Edits to a helical minibinder against a DUF4286 family protein

A phenylalanine set in a loop was the most distinctive residue of this site on a DUF4286 family protein from Nevskiaceae. With it lay a proline, isoleucines and aspartates, mixing nonpolar surface with negative charge. Every structure and change in binding described here came from a computational model, and none was measured.

Target: MVRSLFLVLSDSTSPETDGEFNRWYSEQHLQDVSKVPGVISATRYRIEKGVTVLPGVNADRHAYVAIYEIEAKTTEELETFAAALRKGIDSGAVDISPTLDFQGVTGSLCVPITPRVTKEG

Starting binder: NRIEEGFTEEEREIVRAARFYLSNFIAAGGGYDEEEFIEKIVERLAKHMNLSVEELRRIVEKFFALLRQ

Backbone model:
Amino acid sequence: MVRSLFLVLSDSTSPETDGEFNRWYSEQHLQDVSKVPGVISATRYRIEKGVTVLPGVNADRHAYVAIYEIEAKTTEELETFAAALRKGIDSGAVDISPTLDFQGVTGSLCVPITPRVTKEG
Amino acid sequence: NRIEEGFTEEEREIVRAARFYLSNFIAAGGGYDEEEFIEKIVERLAKHMNLSVEELRRIVEKFFALLRQ
Repeated sequence: MVRSLFLVLSDSTSPETDGEFNRWYSEQHLQDVSKVPGVISATRYRIEKGVTVLPGVNADRHAYVAIYEIEAKTTEELETFAAALRKGIDSGAVDISPTLDFQGVTGSLCVPITPRVTKEG
Repeated sequence: NRIEEGFTEEEREIVRAARFYLSNFIAAGGGYDEEEFIEKIVERLAKHMNLSVEELRRIVEKFFALLRQ
């Protein structure tokens, strides 16, 4: 079963806040968001900037990625997930840190458009 | 953006967080008591900032006052 994603690209506000940003995100925020109705799993990544994948193909400008698998595919289901997330933030169940660069953060709701493609022998 | 010009660099992080909370609440379709909302935001920011509740309230109250202009 291929799931939809909530894909978040983010940065800390400065080099000085990066340590606390990562502590908060990894130890608090990821858990808070994972408890929002519809979230199946949550994983954080640091975007590796020091390895060239292909000539002329640049990494995304953000430093970090959070990837949430979610149970939502239709527009209505995605809207329901988004509303649950907003409610979690408003109620305080999903904690927010001022170390997050709110001006640069992006969040995307991604639906699968292929089956899972695997290596076949 | 022009509202941020009335704040120091340190204060702007607090203002941006407050703006995020306000934008999230508006998207949820809420009407609310501004004073109650400010206290909620200040309480949450106090968990993350090395500033007193009074200083945080002053900054957040100033932000809301400027929005009304």

The 69-residue binder met the target mainly through its second and third helices. A script chose the edits, all in the binder, and each variant was compared with the template, the best design up to that point.

1. According to the prediction, the F20N variant bound worse than the template. F20, on helix 2, had rested against target I89, I96 and F102, and the variant could not be placed reliably. A small polar amide probably covered this nonpolar patch poorly.

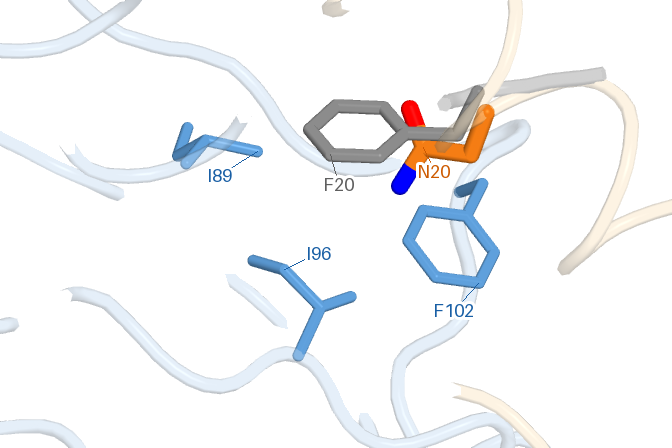
F20N overlaid on the earlier design's pose near target I89, I96 and F102, with the old side chain gray, the new one orange and target residues blue. Dashes in these pictures mark polar contacts in a single prediction; some don't hold up in repeat predictions, and the text doesn't count them.

2. With Y21R in place, predicted binding fell steeply. The tyrosine, also on helix 2, had lain against target I89 and I96. No dependable pose emerged with arginine, whose charge was presumably costly to bury beside isoleucines.

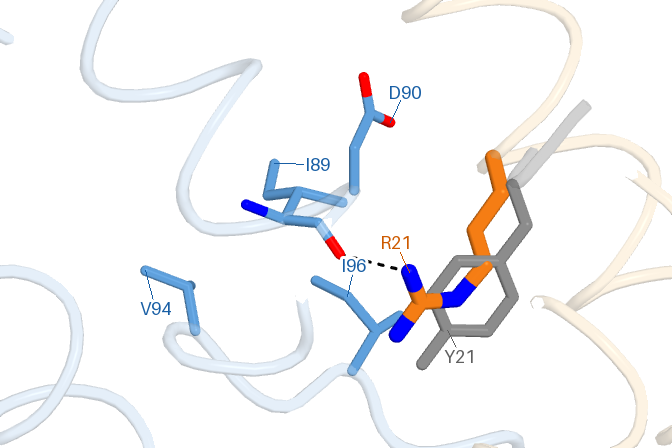
Y21R with target I89, D90, V94 and I96.

3. Modelling of A17D, F25Q and F37L together placed the variant far below the template. Binder A17 had touched target P98 and F102, while F25 had met target D90 and F37 had only grazed it. The pose became uncertain. A carboxylate against nonpolar rings was a plausible cause, but no edit could be singled out.

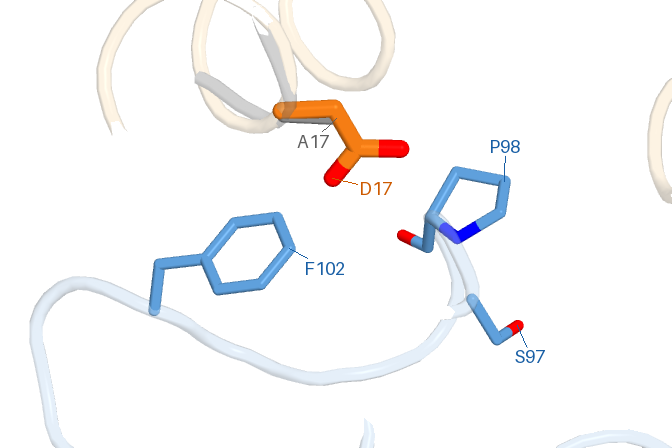
A17D with target S97, P98 and F102.

4. Relative to the template, R44Q made a poorer predicted binder. From helix 3, the arginine had hydrogen-bonded to the backbone of target I89, D90 and S91. The variant lacked a credible pose, perhaps because the shorter, neutral glutamine could not serve several backbone carbonyls at once.

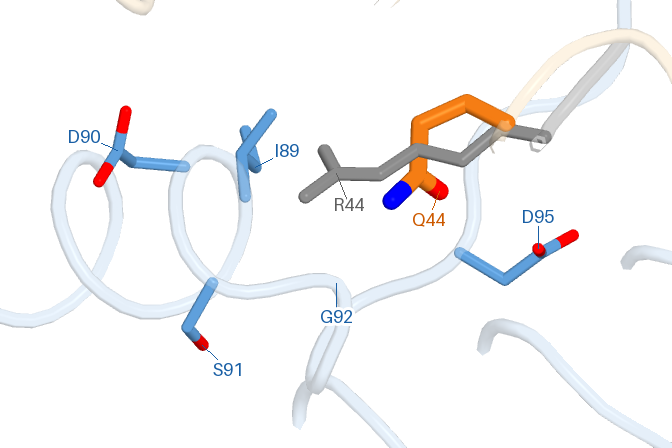
R44Q with target I89, D90, S91, G92 and D95.

5. Versus the template, F20I was expected to bind far worse. The model found no convincing arrangement to replace the ring's contacts with target I89, I96 and F102. Isoleucine was nonpolar too, so shape and size seemed to matter as well.

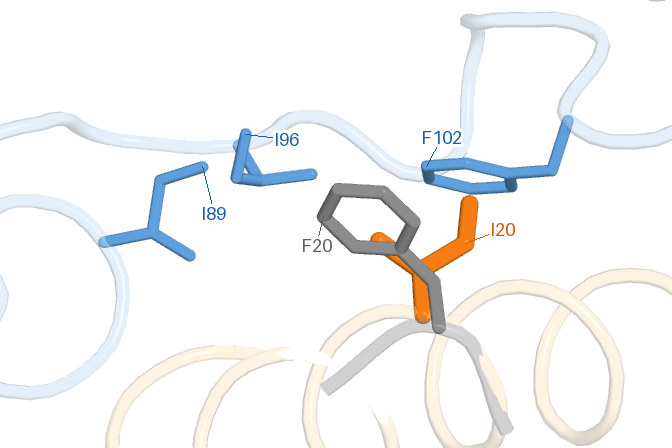
F20I superimposed on the earlier design's pose, with target I89, I96 and F102.

6. The R44H variant, according to the prediction, bound much worse than the template. Its position on the target was unresolved. Like glutamine, histidine probably lacked the reach and the array of donors that had let arginine engage the backbone of target I89, D90 and S91.

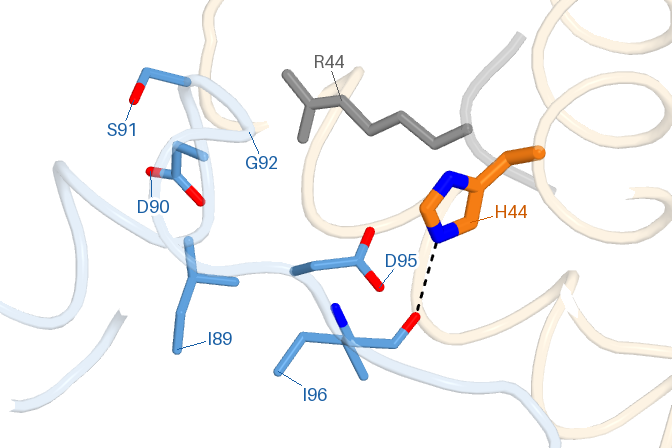
R44H with target I89, D90, S91, G92, D95 and I96.

7. With F25M in place, computed binding rose. Methionine kept the helix 2 contact with target D90, while binder A28 gained contact with target R86 and binder Y32, in a loop, hydrogen-bonded to target D90. The slimmer, flexible side chain may have let these neighbours settle closer. This variant became the template.

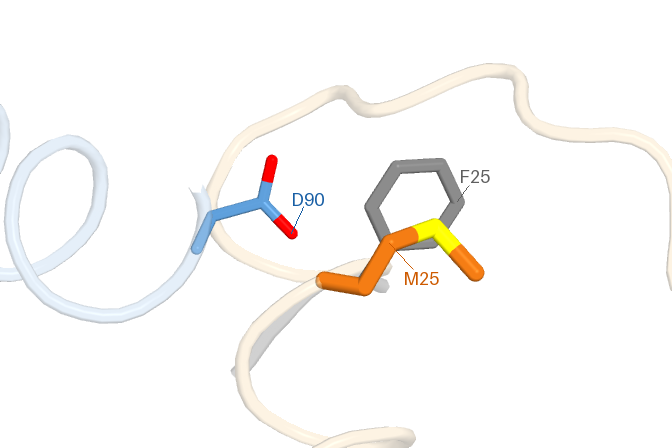
F25M with target D90.

8. Modelling of E13P placed it above the template. The glutamate had touched and hydrogen-bonded to target T13, whereas proline only brushed target P98, and binder H48 gained contact with target W24. Proline is often tolerated near the start of a helix and may have stiffened helix 2, though the contacts gave no clear explanation. The edit was carried forward.

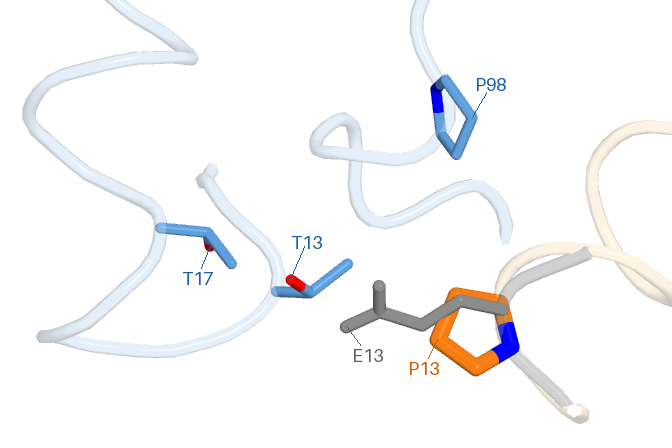
E13P with target T13, T17 and P98.

9. Relative to the template, F20M gave a much poorer predicted binder, with no trustworthy pose. Methionine had suited position 25, but here it became the latest replacement to fall short of phenylalanine. The surface formed by target I89, I96 and F102 apparently favored a broad, rigid ring.

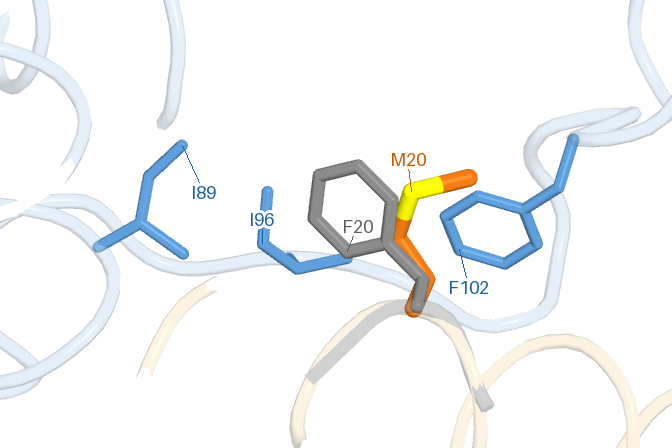
F20M laid over the earlier design's pose, with target I89, I96 and F102.

10. Versus the template, the combination of Y21L, F37L and M49V was predicted to bind better. Binder L21 kept target I96 but gave up I89, L37 had no persistent contact, and V49, in a loop, only skimmed target P98, which methionine had rested against. Binder P13 now met target T13, and A28 met target D90 as M25 left it. Binder R44 traded the backbone of target D90 and S91 for that of V94. The smaller side chains may have allowed a better seating, but no single edit could be credited. All three entered the template.

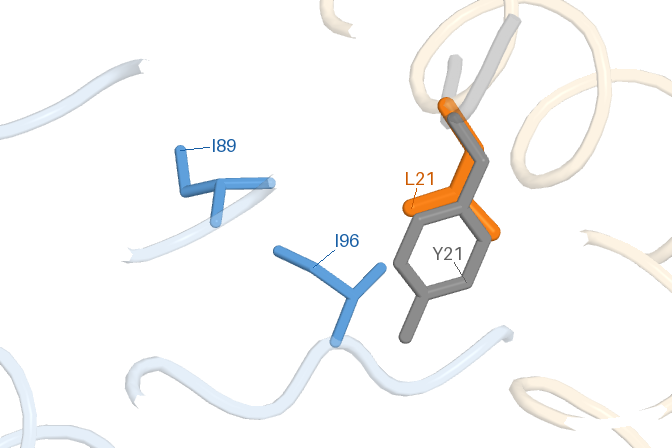
Y21L with target I89 and I96.

11. According to the prediction, the R44F variant bound far worse than the template. The ring lay against target G92, D95 and I96, and binder H48 gained contact with target I96, but arginine's hydrogen bonds to the backbone of target I89 and V94 were gone. Added packing apparently could not replace them.

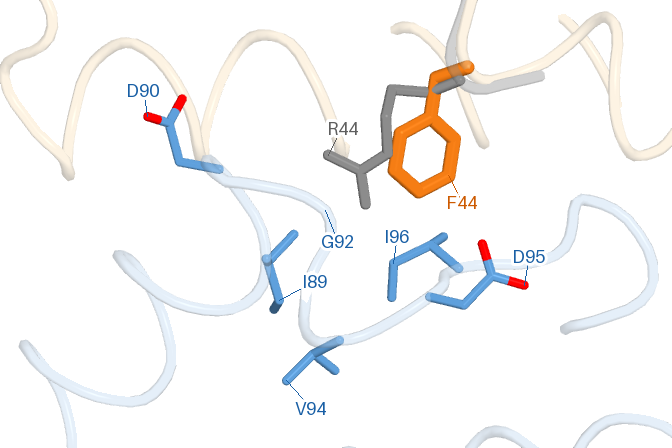
R44F with target I89, D90, G92, V94, D95 and I96.

12. With P13Q, A17D and L45P in place, modelled binding dropped sharply and no reliable pose remained. Binder P13 had contacted target T13, A17 had met target P98 and F102, and L45 had lightly touched target I96 and P98. Aspartate again faced nonpolar rings, and a proline within helix 3 could have distorted it, but these effects were not separable.

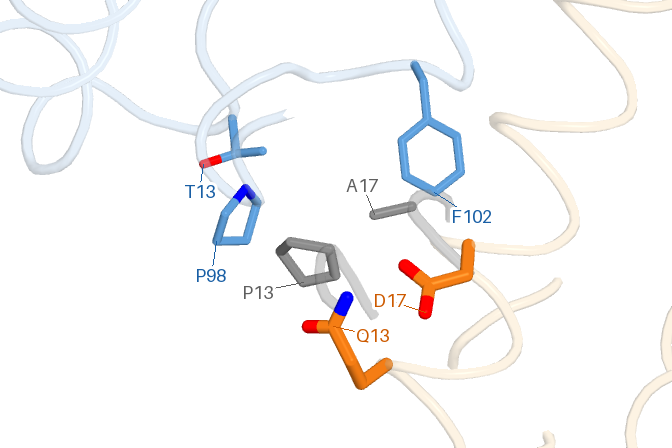
A17D and P13Q with target T13, P98 and F102.

13. Modelling of R16Q placed it about level with the template. On helix 2, glutamine still touched target Q103 but lost arginine's hydrogen bond to it. Binder E4 formed one to that residue instead, which may have compensated. The template kept R16.

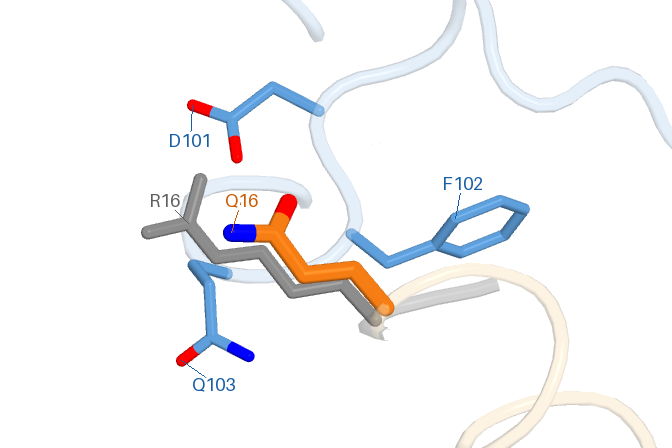
R16Q with target D101, F102 and Q103.

14. Relative to the template, K47E made a far poorer predicted binder. The lysine, on helix 3, had formed a salt bridge with target D95, and glutamate put a negative charge beside that same aspartate. Exchanging attraction for repulsion was the likely cause.

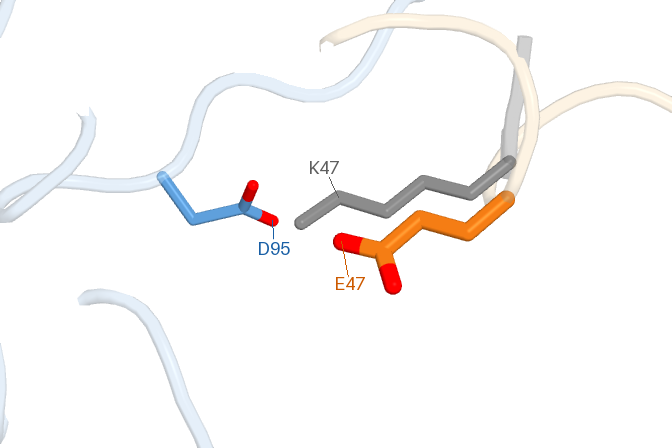
K47E with target D95.

15. Versus the template, L21E was computed to bind much worse. Leucine had rested against target I96, and the variant could not be positioned with any certainty. Together with the earlier arginine, this suggested that the position rejected charge of either sign.

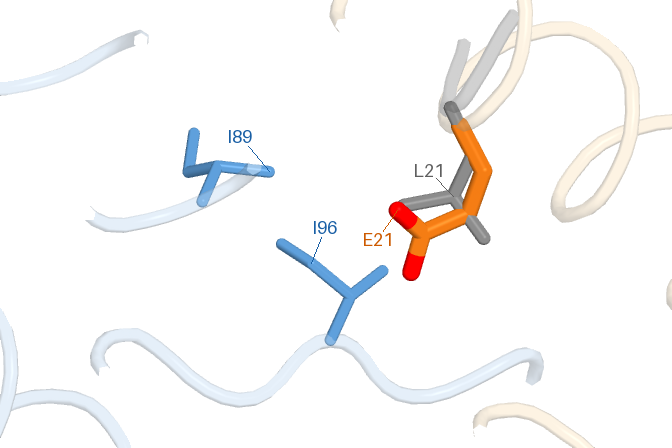
L21E with target I89 and I96.

16. The prediction had the A17N variant binding far worse than the template. Asparagine still touched target P98 and F102, and binder Y32 and H48 gained some packing. However, binder P13 left target T13, R16 lost its hydrogen bond to target Q103, and K47 lost its salt bridge to target D95. A larger polar group in this close, nonpolar space probably shifted the binder.

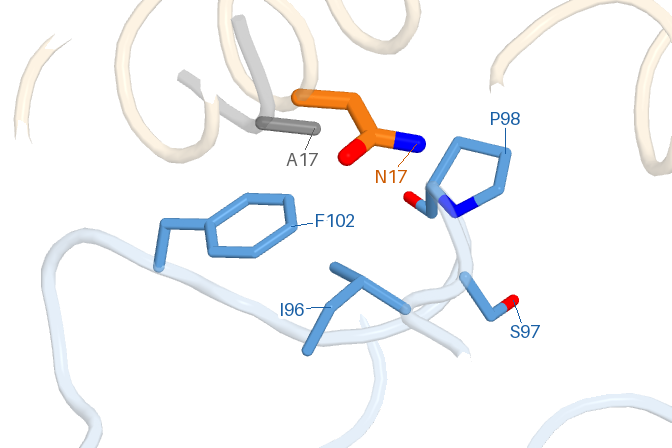
A17N with target I96, S97, P98 and F102.

17. With N24F in place, predicted binding fell. The ring preserved the helix 2 contacts with target R86 and I89 but could not make asparagine's hydrogen bond to the backbone of R86. Binder R44 regained the backbone of target D90, while binder Y32 lost its bond to that residue. The lost polar contacts seemed to outweigh the gain.

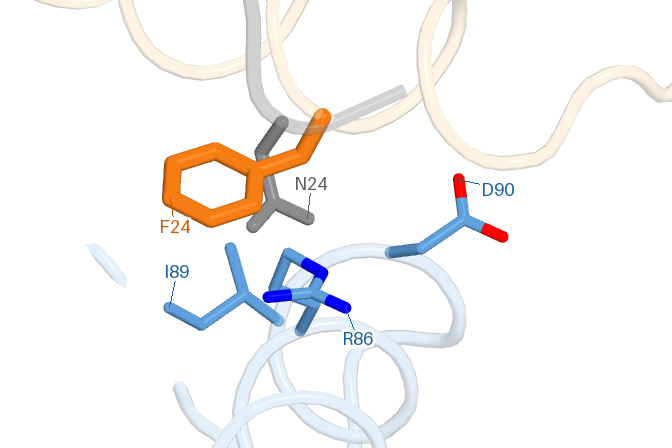
N24F with target R86, I89 and D90.

The best design overall was variant 10, carrying E13P, Y21L, F25M, F37L and M49V. It was predicted to bind far better than the starting binder, and its interface was modelled with confidence.

Final binder: NRIEEGFTEEERPIVRAARFLLSNMIAAGGGYDEEELIEKIVERLAKHVNLSVEELRRIVEKFFALLRQ

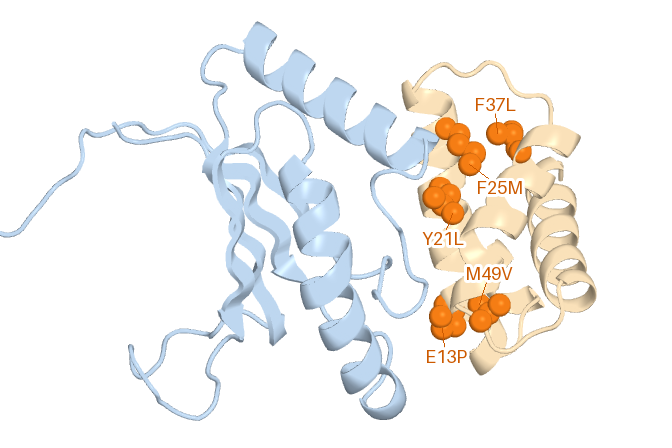
The whole final complex, with the target pale blue, the binder pale orange and side chains that differ from the start as orange spheres.

The predictions favored a nonpolar core on binder helix 2: phenylalanine at 20 against target I89, I96 and F102, a small alanine at 17 against target P98 and F102, and an uncharged residue such as leucine at 21 against target I96. Around this core they favored specific polar partners: arginine at 44 for the backbone of target I89 and V94, lysine at 47 for target D95, and asparagine at 24 for the backbone of target R86. Binder H48, hydrogen-bonded to target D95 and the backbone of I96, and binder Y32, bonded to target D90, also contributed contacts but were never edited. At the margins, proline at 13 and methionine at 25 were preferred, and position 16 accepted arginine or glutamine. The predictions disfavored charge at 21, larger polar groups at 17, nonaromatic replacements at 20, an acid facing target D95, and trading the backbone hydrogen bonds of 24 or 44 for bulk.